# Nanobody substitutions at an acidic site on a DUF6894 protein

A loop aspartate, flanked by hydrophobic side chains and further acidic residues, marks the site on this target, a DUF6894 family protein from an unclassified Devosia. Every complex described here is a computer model, and every outcome is predicted from those models rather than measured.

Target sequence: MPRFFFDIHDSDGLFRDDAGLELENMDVAVGMARRTLSDMVRDAFRDSQTTELSVQIRDGSQGPVVLTVKLETRDEAEDQSR

Starting nanobody, numbered sequentially: QVQLVESGGGLVQSGDSLRLSCTASGRTYYIYKMGWYRQAPGKRRELVADIEVNDKTNYADSVKGRFTISRDNTKDTVYLQMNSLKPEDTAVYYCNAISRKGGEDYWGKGTQVTVSS

The predicted pose of the binder on its target:
Amino acid sequence: MPRFFFDIHDSDGLFRDDAGLELENMDVAVGMARRTLSDMVRDAFRDSQTTELSVQIRDGSQGPVVLTVKLETRDEAEDQSR
Amino acid sequence: QVQLVESGGGLVQSGDSLRLSCTASGRTYYIYKMGWYRQAPGKRRELVADIEVNDKTNYADSVKGRFTISRDNTKDTVYLQMNSLKPEDTAVYYCNAISRKGGEDYWGKGTQVTVSS
Repeated sequence: MPRFFFDIHDSDGLFRDDAGLELENMDVAVGMARRTLSDMVRDAFRDSQTTELSVQIRDGSQGPVVLTVKLETRDEAEDQSR
Repeated sequence: QVQLVESGGGLVQSGDSLRLSCTASGRTYYIYKMGWYRQAPGKRRELVADIEVNDKTNYADSVKGRFTISRDNTKDTVYLQMNSLKPEDTAVYYCNAISRKGGEDYWGKGTQVTVSS
């Protein structure tokens, strides 16, 4: 089975995964990353000032796949570029 | 930070079954492996079974074929199904979780399993 590494950018900063997980394919890895990112959102956006979270998947043979969530707060009265 | 809470222990007779549960709470998305250890009086704590987030499992030889570890994929809960229990299985059973971040171990307070003949 190929091994996938899940680098995490959360409220603590960037964490590089040196252990990895053996998974059947990239589709499975993306599914896990989506679940991980969902949990990160629940934790970070409720209790921190973090506005961007990501999970990067590396497998050594394909280019990395990155899943990103960004929280944007806009003040409509101050937004001149609309 | 992760907290682990075990449940399901108790007193049973030889040949009976029990199911242990362990629920993780807190910043659980760094956890890559959860499992069960047990400690009988006067003995060292020993691995019983563990499961990685990719569902890869490992069992102690003494429990293979009798115990099954599993995971609830919608909750941070692992289960240990213990069948054909023997008096030798009597111990305090501890839940353990290992984080990718720093390789830190987290431990529950334990749940007593007592198997009488």

At the start, binder Y29 and Y30 in CDR1 hydrogen-bond to that aspartate, target D10, while CDR2 meets target L21 and CDR3 meets target F15. Each trial modifies the best design so far, called the parent.

## Trial 1: G102D

What G102D does, in the prediction, is leave binding about as it was. Neither residue at this CDR3 position contacts the target steadily. Binder D76 moves away from like-charged target D39 without evident benefit, and the parent stays.

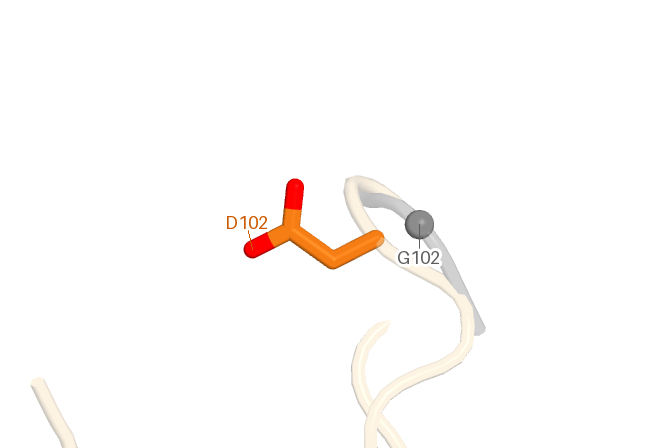
G102D, with the old side chain gray and the new one orange; target residues, blue in other close-ups, are too distant to appear. The close-ups each come from a single predicted structure, whose polar contacts are dashed; the description keeps to bonds found in a majority of the models.

## Trial 2: R27H+Y29F+R100G

The predicted grip of the R27H+Y29F+R100G variant loosens sharply, and the parent stays. No reliable pose emerges. The substitutions remove the arginines paired with target D12, D43 and D17 and the hydroxyl bonded to target D10, so lost polar pairing is a plausible cause.

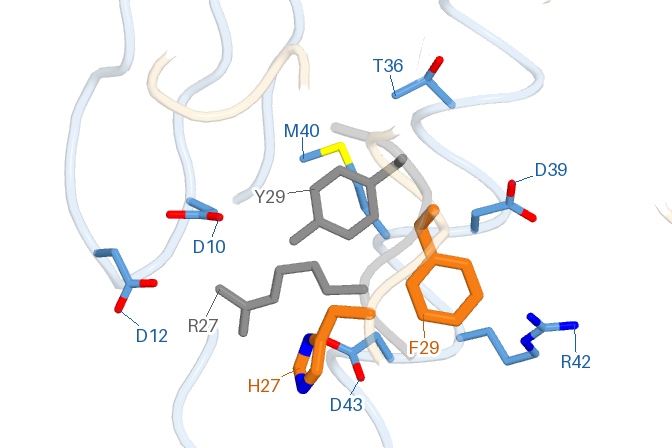
Y29F and R27H near target D10, D12, M40 and D43.

## Trial 3: N54W

Following N54W, the nanobody is predicted to bind more weakly, so the substitution is dropped. In CDR2, asparagine hydrogen-bonds to the backbone of target E22, whereas tryptophan rests against target M32. Binder Y30 also loses its packing against target D10. The new hydrophobic contact apparently does not repay these losses.

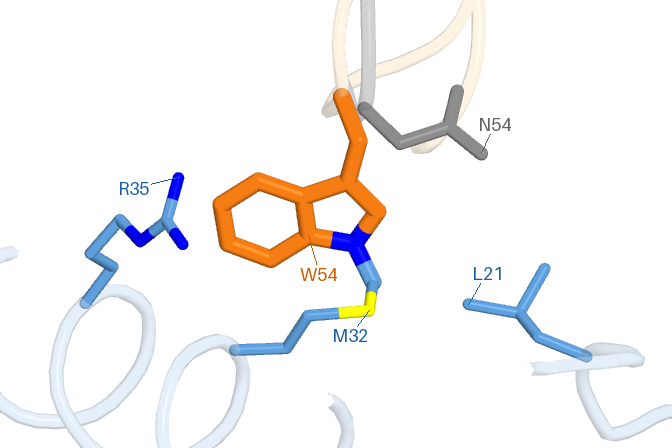
N54W near target L21, M32 and R35, with the old binder laid onto the new pose.

## Trial 4: R27Q+Y29L+V53N

The expected effect of R27Q+Y29L+V53N is much weaker binding, and the set is discarded. The model cannot place this variant with confidence. CDR1 loses a charge and an aromatic ring, while a polar amide replaces the valine against target L21 and M32; any of these could contribute.

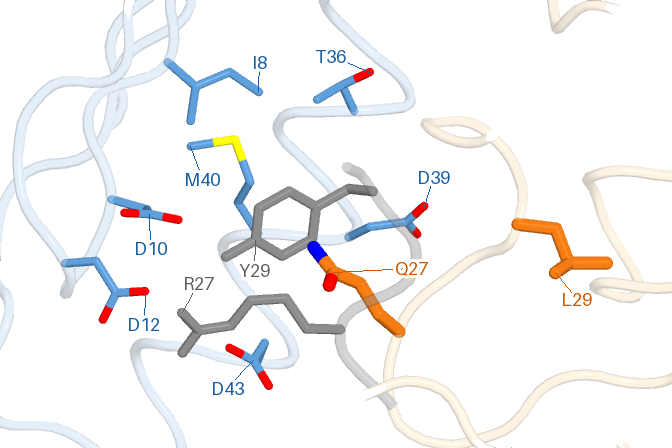
Y29L and R27Q on the parent's pose, near target I8, D10, D12 and D43.

## Trial 5: Y30E

If Y30E goes ahead, the parent is expected to remain by far the better binder. Tyrosine lies against target I8 and F15 and hydrogen-bonds to target D10. Glutamate gives up these contacts and puts a negative charge beside that aspartate, which suggests repulsion. Binder R27 also loses its salt bridge to target D43, and binder R100 its packing against target F15.

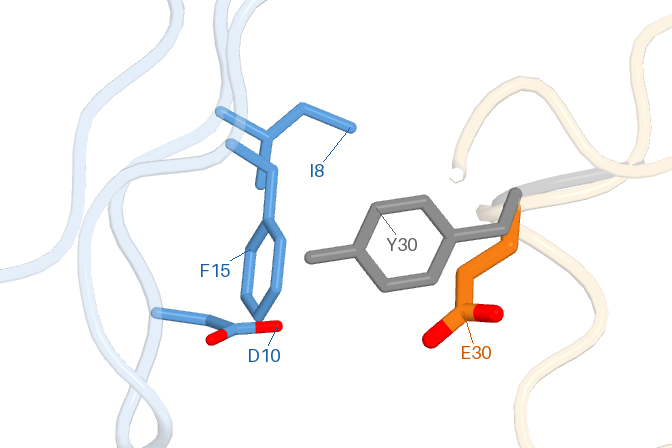
Y30E near target I8, D10 and F15.

## Trial 6: R27K+N54L+R100W

Introducing R27K+N54L+R100W gives a decline in predicted binding, and the parent stays. Binder K27 holds target S11 and D12 but not D43, and binder L54 forfeits the bond to target E22, only grazing V28. Binder W100 leaves target F15 and D17 for F6, M32, A33 and T36. The pose shifts, and binder Y29 trades its hydrogen bond to target D10 for one to D43, so the new packing may come at the expense of CDR1.

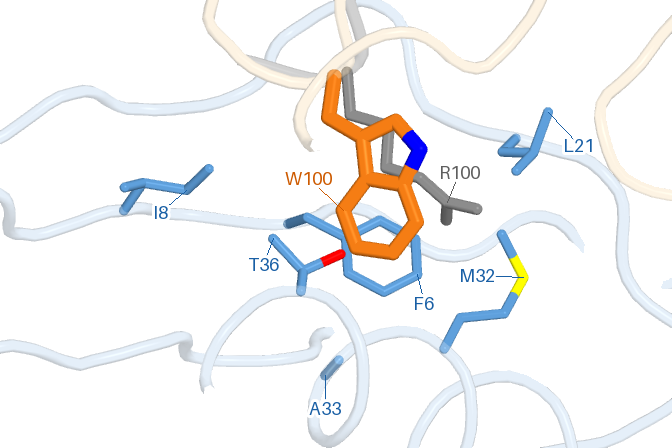
R100W near target F6, M32, A33 and T36, with the old binder laid onto the new pose.

## Trial 7: R27H+Y29N+K101Y

What R27H+Y29N+K101Y does is greatly reduce predicted binding, so it is not kept. Its pose is uncertain. The basic residues paired with target D12 are gone, and asparagine is probably too small to span target I8 and M40 as binder Y29 does.

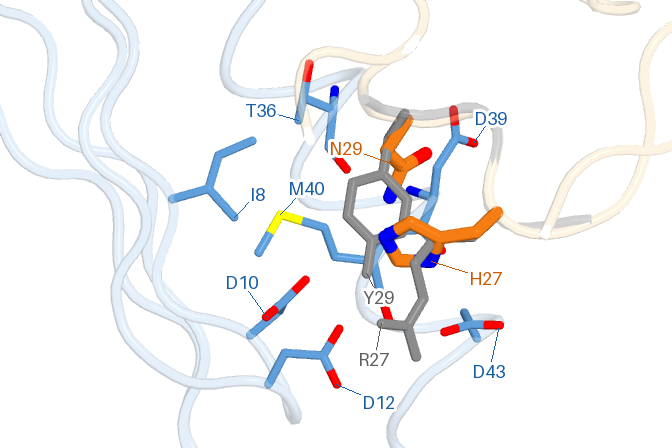
Y29N and R27H on the parent's pose, near target I8, D10, D12 and M40.

## Trial 8: Y29L+Y30W+R100I

The modelled grip of the Y29L+Y30W+R100I variant loosens greatly, and the parent stays. No dependable complex forms in the model. The new side chains are largely hydrophobic, but the hydroxyls facing target D10 and the charge facing target D17 are missing, which suggests that hydrophobicity alone is insufficient.

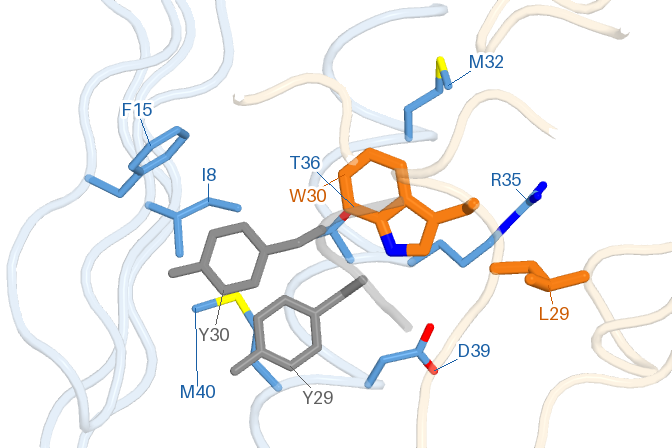
Y30W and Y29L on the parent's pose, near target I8, F15 and M40.

## Trial 9: Y29R+Y30F+K101Q

Following Y29R+Y30F+K101Q, the nanobody is predicted to bind far more weakly, and the set is dropped. Its placement is unresolved. Arginine might seem suited to an acidic site, but it fails to rescue a variant lacking the hydroxyls at target D10 and the lysine at target D12.

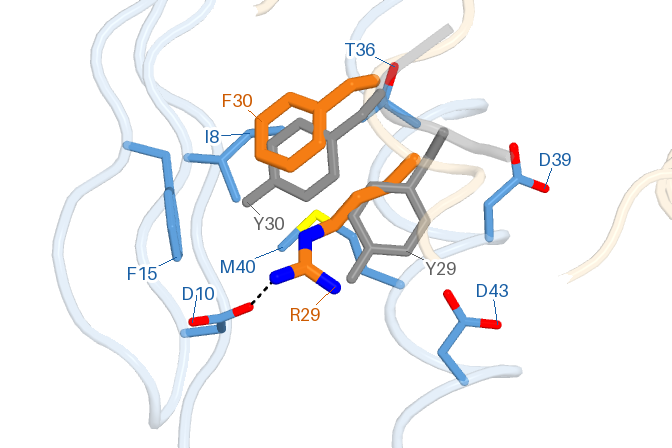
Y29R and Y30F near target I8, D10, F15 and D43.

## Trial 10: R27G+Y29F+R100K

The computed effect of R27G+Y29F+R100K is that binding gets much weaker, so the parent stays. The model settles on no clear pose. Y29F and R100K are conservative, yet phenylalanine cannot hydrogen-bond to target D10, and glycine at binder position 27 offers target D12 and D43 no charge.

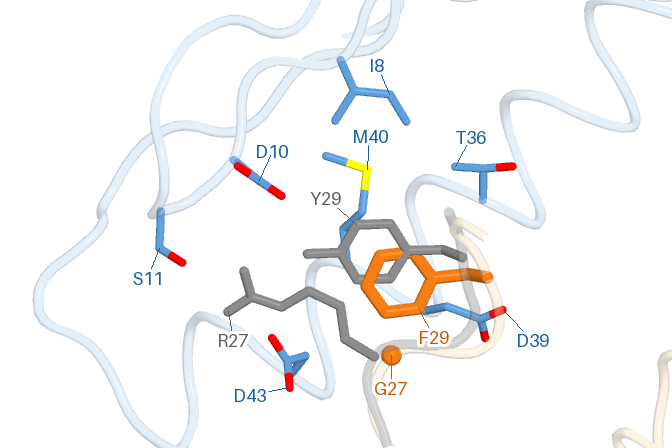
Y29F and R27G on the parent's pose, near target D10, S11 and D43.

## Trial 11: R27K+Y30K+K101Y

With R27K+Y30K+K101Y, the parent is roughly matched in predicted binding and is retained. Binder K27 preserves the arginine's partners. Binder K30 still lies against target I8 and F15 and forms salt bridges to D10 and D12. Binder Y101 gives up target D12 but bonds to the backbone of target F6 and contacts I8, F15, R16 and D17. Set against Y30E, this suggests that position 30 can accept a charge if it is positive, at least in this combination.

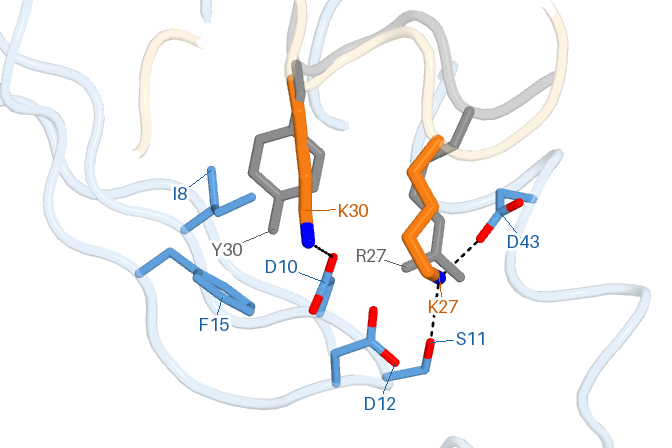
R27K and Y30K near target I8, D10, D12, F15 and D43.

## Trial 12: Y32R+V53L+I98F

Introducing Y32R+V53L+I98F gives an improvement in predicted binding, and this variant becomes the parent. In CDR1, Y32 has no steady contact, whereas R32 hydrogen-bonds to the backbone of target G20, despite approaching like-charged target R3. Binder L53 keeps target L21 but loses M32, and CDR3 position 98 remains without a steady partner. The new bond may explain the gain, although no substitution is tested alone.

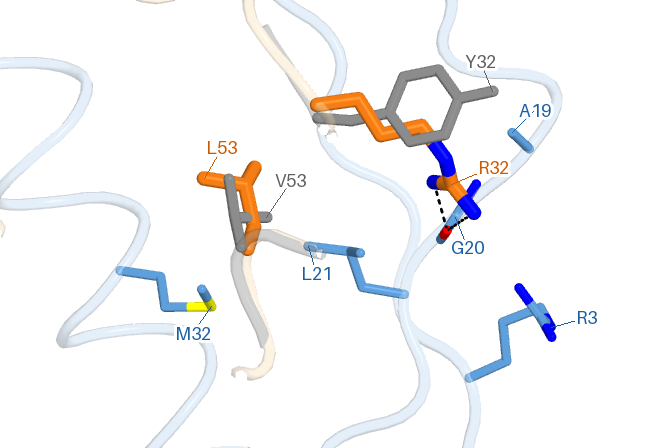
V53L and Y32R near target R3, G20, L21 and M32.

## Trial 13: R27E+Y29L+Y30H

What R27E+Y29L+Y30H does is cut predicted binding severely, and it is discarded. No trustworthy pose results. Glutamate reverses the charge facing target D12 and D43, probably causing repulsion, while the tyrosines at target D10 are also lost.

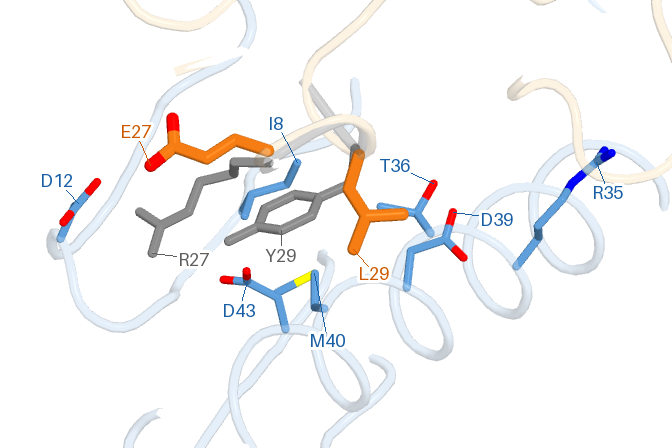
Y29L and R27E on the parent's pose, near target D12, M40 and D43.

## Trial 14: K33T+L53S+R100M

The computed grip of the K33T+L53S+R100M variant tightens, and all three substitutions carry forward. CDR1 position 33 has no stable contact before or after, and binder S53 still touches target L21. Binder M100 keeps target F15 and adds packing against D17. Binder R32 now forms a salt bridge with target D17 and is clear of target R3, so part of the gain may be indirect.

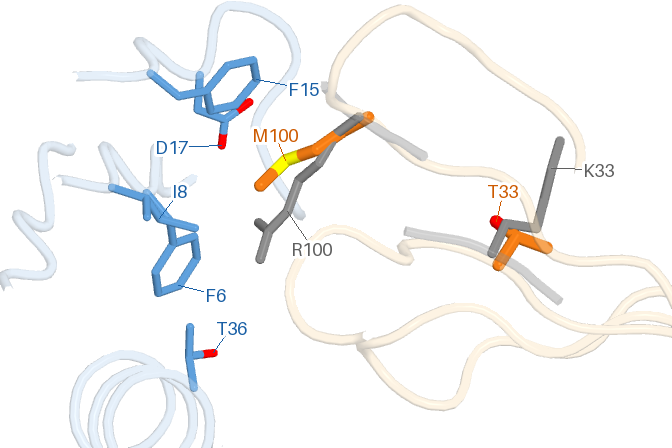
R100M and K33T near target F6, F15 and D17.

## Trial 15: R32Y+E52A+S53L

Following R32Y+E52A+S53L, predicted binding is far weaker, and the parent stays. Binder Y32 rests against target G20 and L21 but cannot form the salt bridge to D17. In CDR2, A52 just brushes target L21, and L53 moves to target M32. Binder Y29 loses target I8 and its hydrogen bond to D10, and binder R27 its bond to target S11. These losses apparently outweigh new contacts, such as a bond from binder Y29 to target D43.

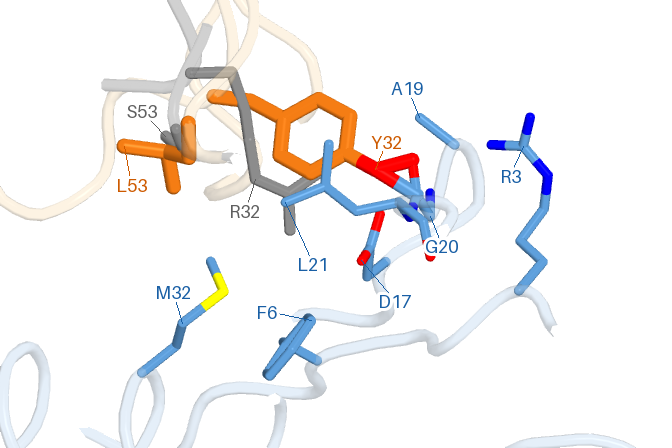
R32Y and S53L near target D17, G20, L21 and M32.

## Trial 16: M100V

The predicted effect of M100V is that binding gets stronger, and the variant becomes the parent. In CDR3, methionine contacts target F15 and D17, whereas valine contacts only F15. A compact hydrophobic side chain may suit the ring without crowding the aspartate that binder R32 engages, although the contacts alone do not explain the gain.

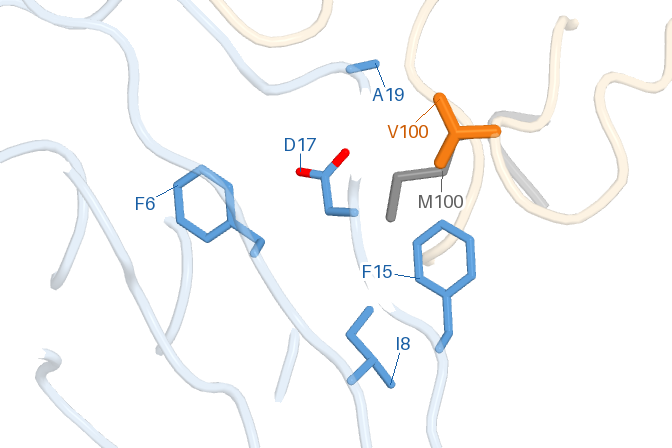
M100V near target I8, F15 and D17.

## Trial 17: Y30F+R32I+K101L

If Y30F+R32I+K101L goes ahead, the parent is expected to remain much the better binder. The variant cannot be positioned reliably. Nonpolar side chains replace partners of target D10, D17 and D12, plausibly leaving those carboxylates poorly compensated.

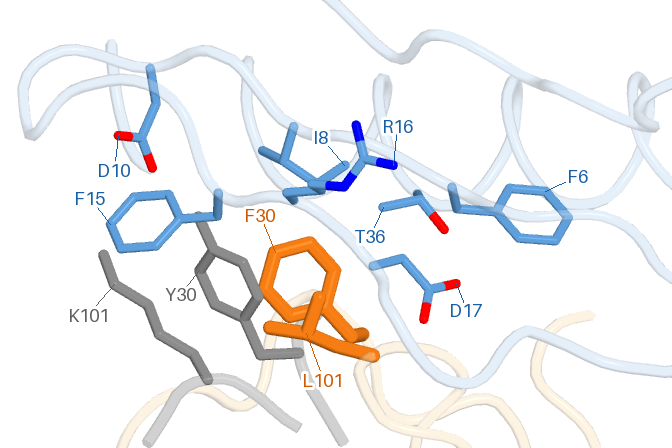
Y30F and K101L near target I8, D10, F15 and D17.

## Trial 18: R27M+R32G+S53V

Introducing R27M+R32G+S53V gives a steep decline in predicted binding, and the parent stays. The pose is left in doubt. In the parent, R27 pairs with target D10, D12 and D43, and binder R32 with target D17. Losing these charges seems a likelier cause than restoring the starting valine beside target L21.

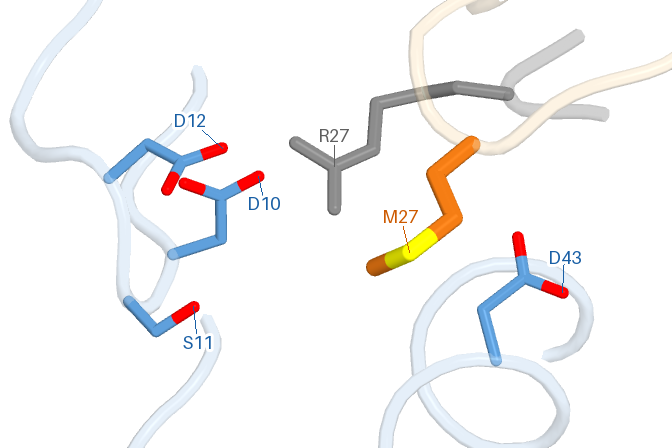
R27M near target D10, S11, D12 and D43.

## Trial 19: Y29P+Y30M+K101E

What Y29P+Y30M+K101E does is sharply reduce predicted binding, and it is not adopted. No convincing complex is modelled. The tyrosine bonds to target D10 are removed, proline may distort CDR1, and glutamate may repel target D12.

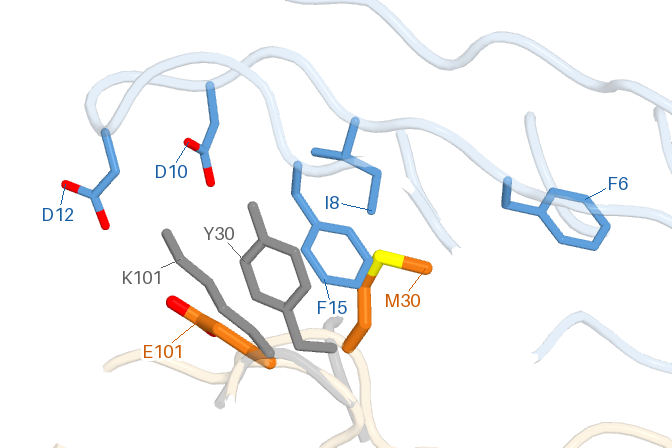
Y30M and K101E on the parent's pose, near target D10, D12 and F15.

## Y32R+K33T+V53S+I98F+R100V

The best design overall comes from trial 16 and carries Y32R+K33T+V53S+I98F+R100V relative to the start. It is predicted to bind far better than the starting nanobody, and its interface is modelled with confidence.

Final sequence: QVQLVESGGGLVQSGDSLRLSCTASGRTYYIRTMGWYRQAPGKRRELVADIESNDKTNYADSVKGRFTISRDNTKDTVYLQMNSLKPEDTAVYYCNAFSVKGGEDYWGKGTQVTVSS

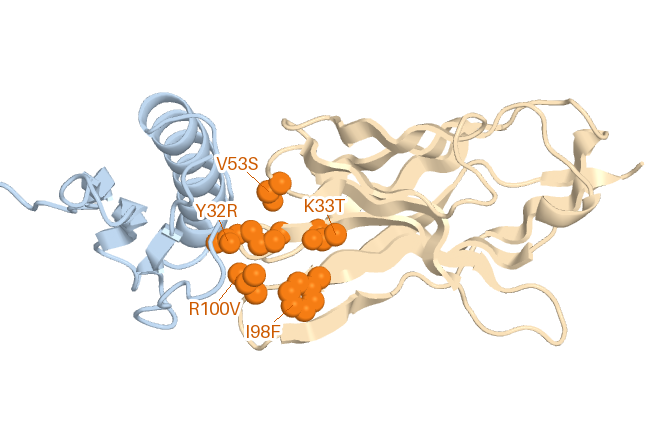
The whole final complex, with the target pale blue, the binder pale orange and side chains that differ from the start as orange spheres.

## What the target wants from a binder

The predictions favor positive charges and hydrogen-bond donors facing the target's aspartates, combined with packing against target I8, F15, L21 and M40. Binder position 27 suits a basic residue near target D12 and D43, and positions 29 and 30 suit tyrosines, which pack while bonding to target D10. Every variant lacking binder Y29 fares far worse, though each carries other substitutions. Binder K101 serves target D12 and F15, and R27K+Y30K+K101Y is a comparable alternative on the starting design.

Around this core, the predictions favor binder R32 paired with target D17, a compact valine at binder position 100 against target F15, and binder N54 bonded to the backbone of target E22. Binder position 53 appears more permissive, since valine, leucine and serine can each contact target L21.

The models disfavor an acidic residue at binder position 30, tryptophan at position 54, and combinations that strip polar partners from the target's aspartates without replacing them.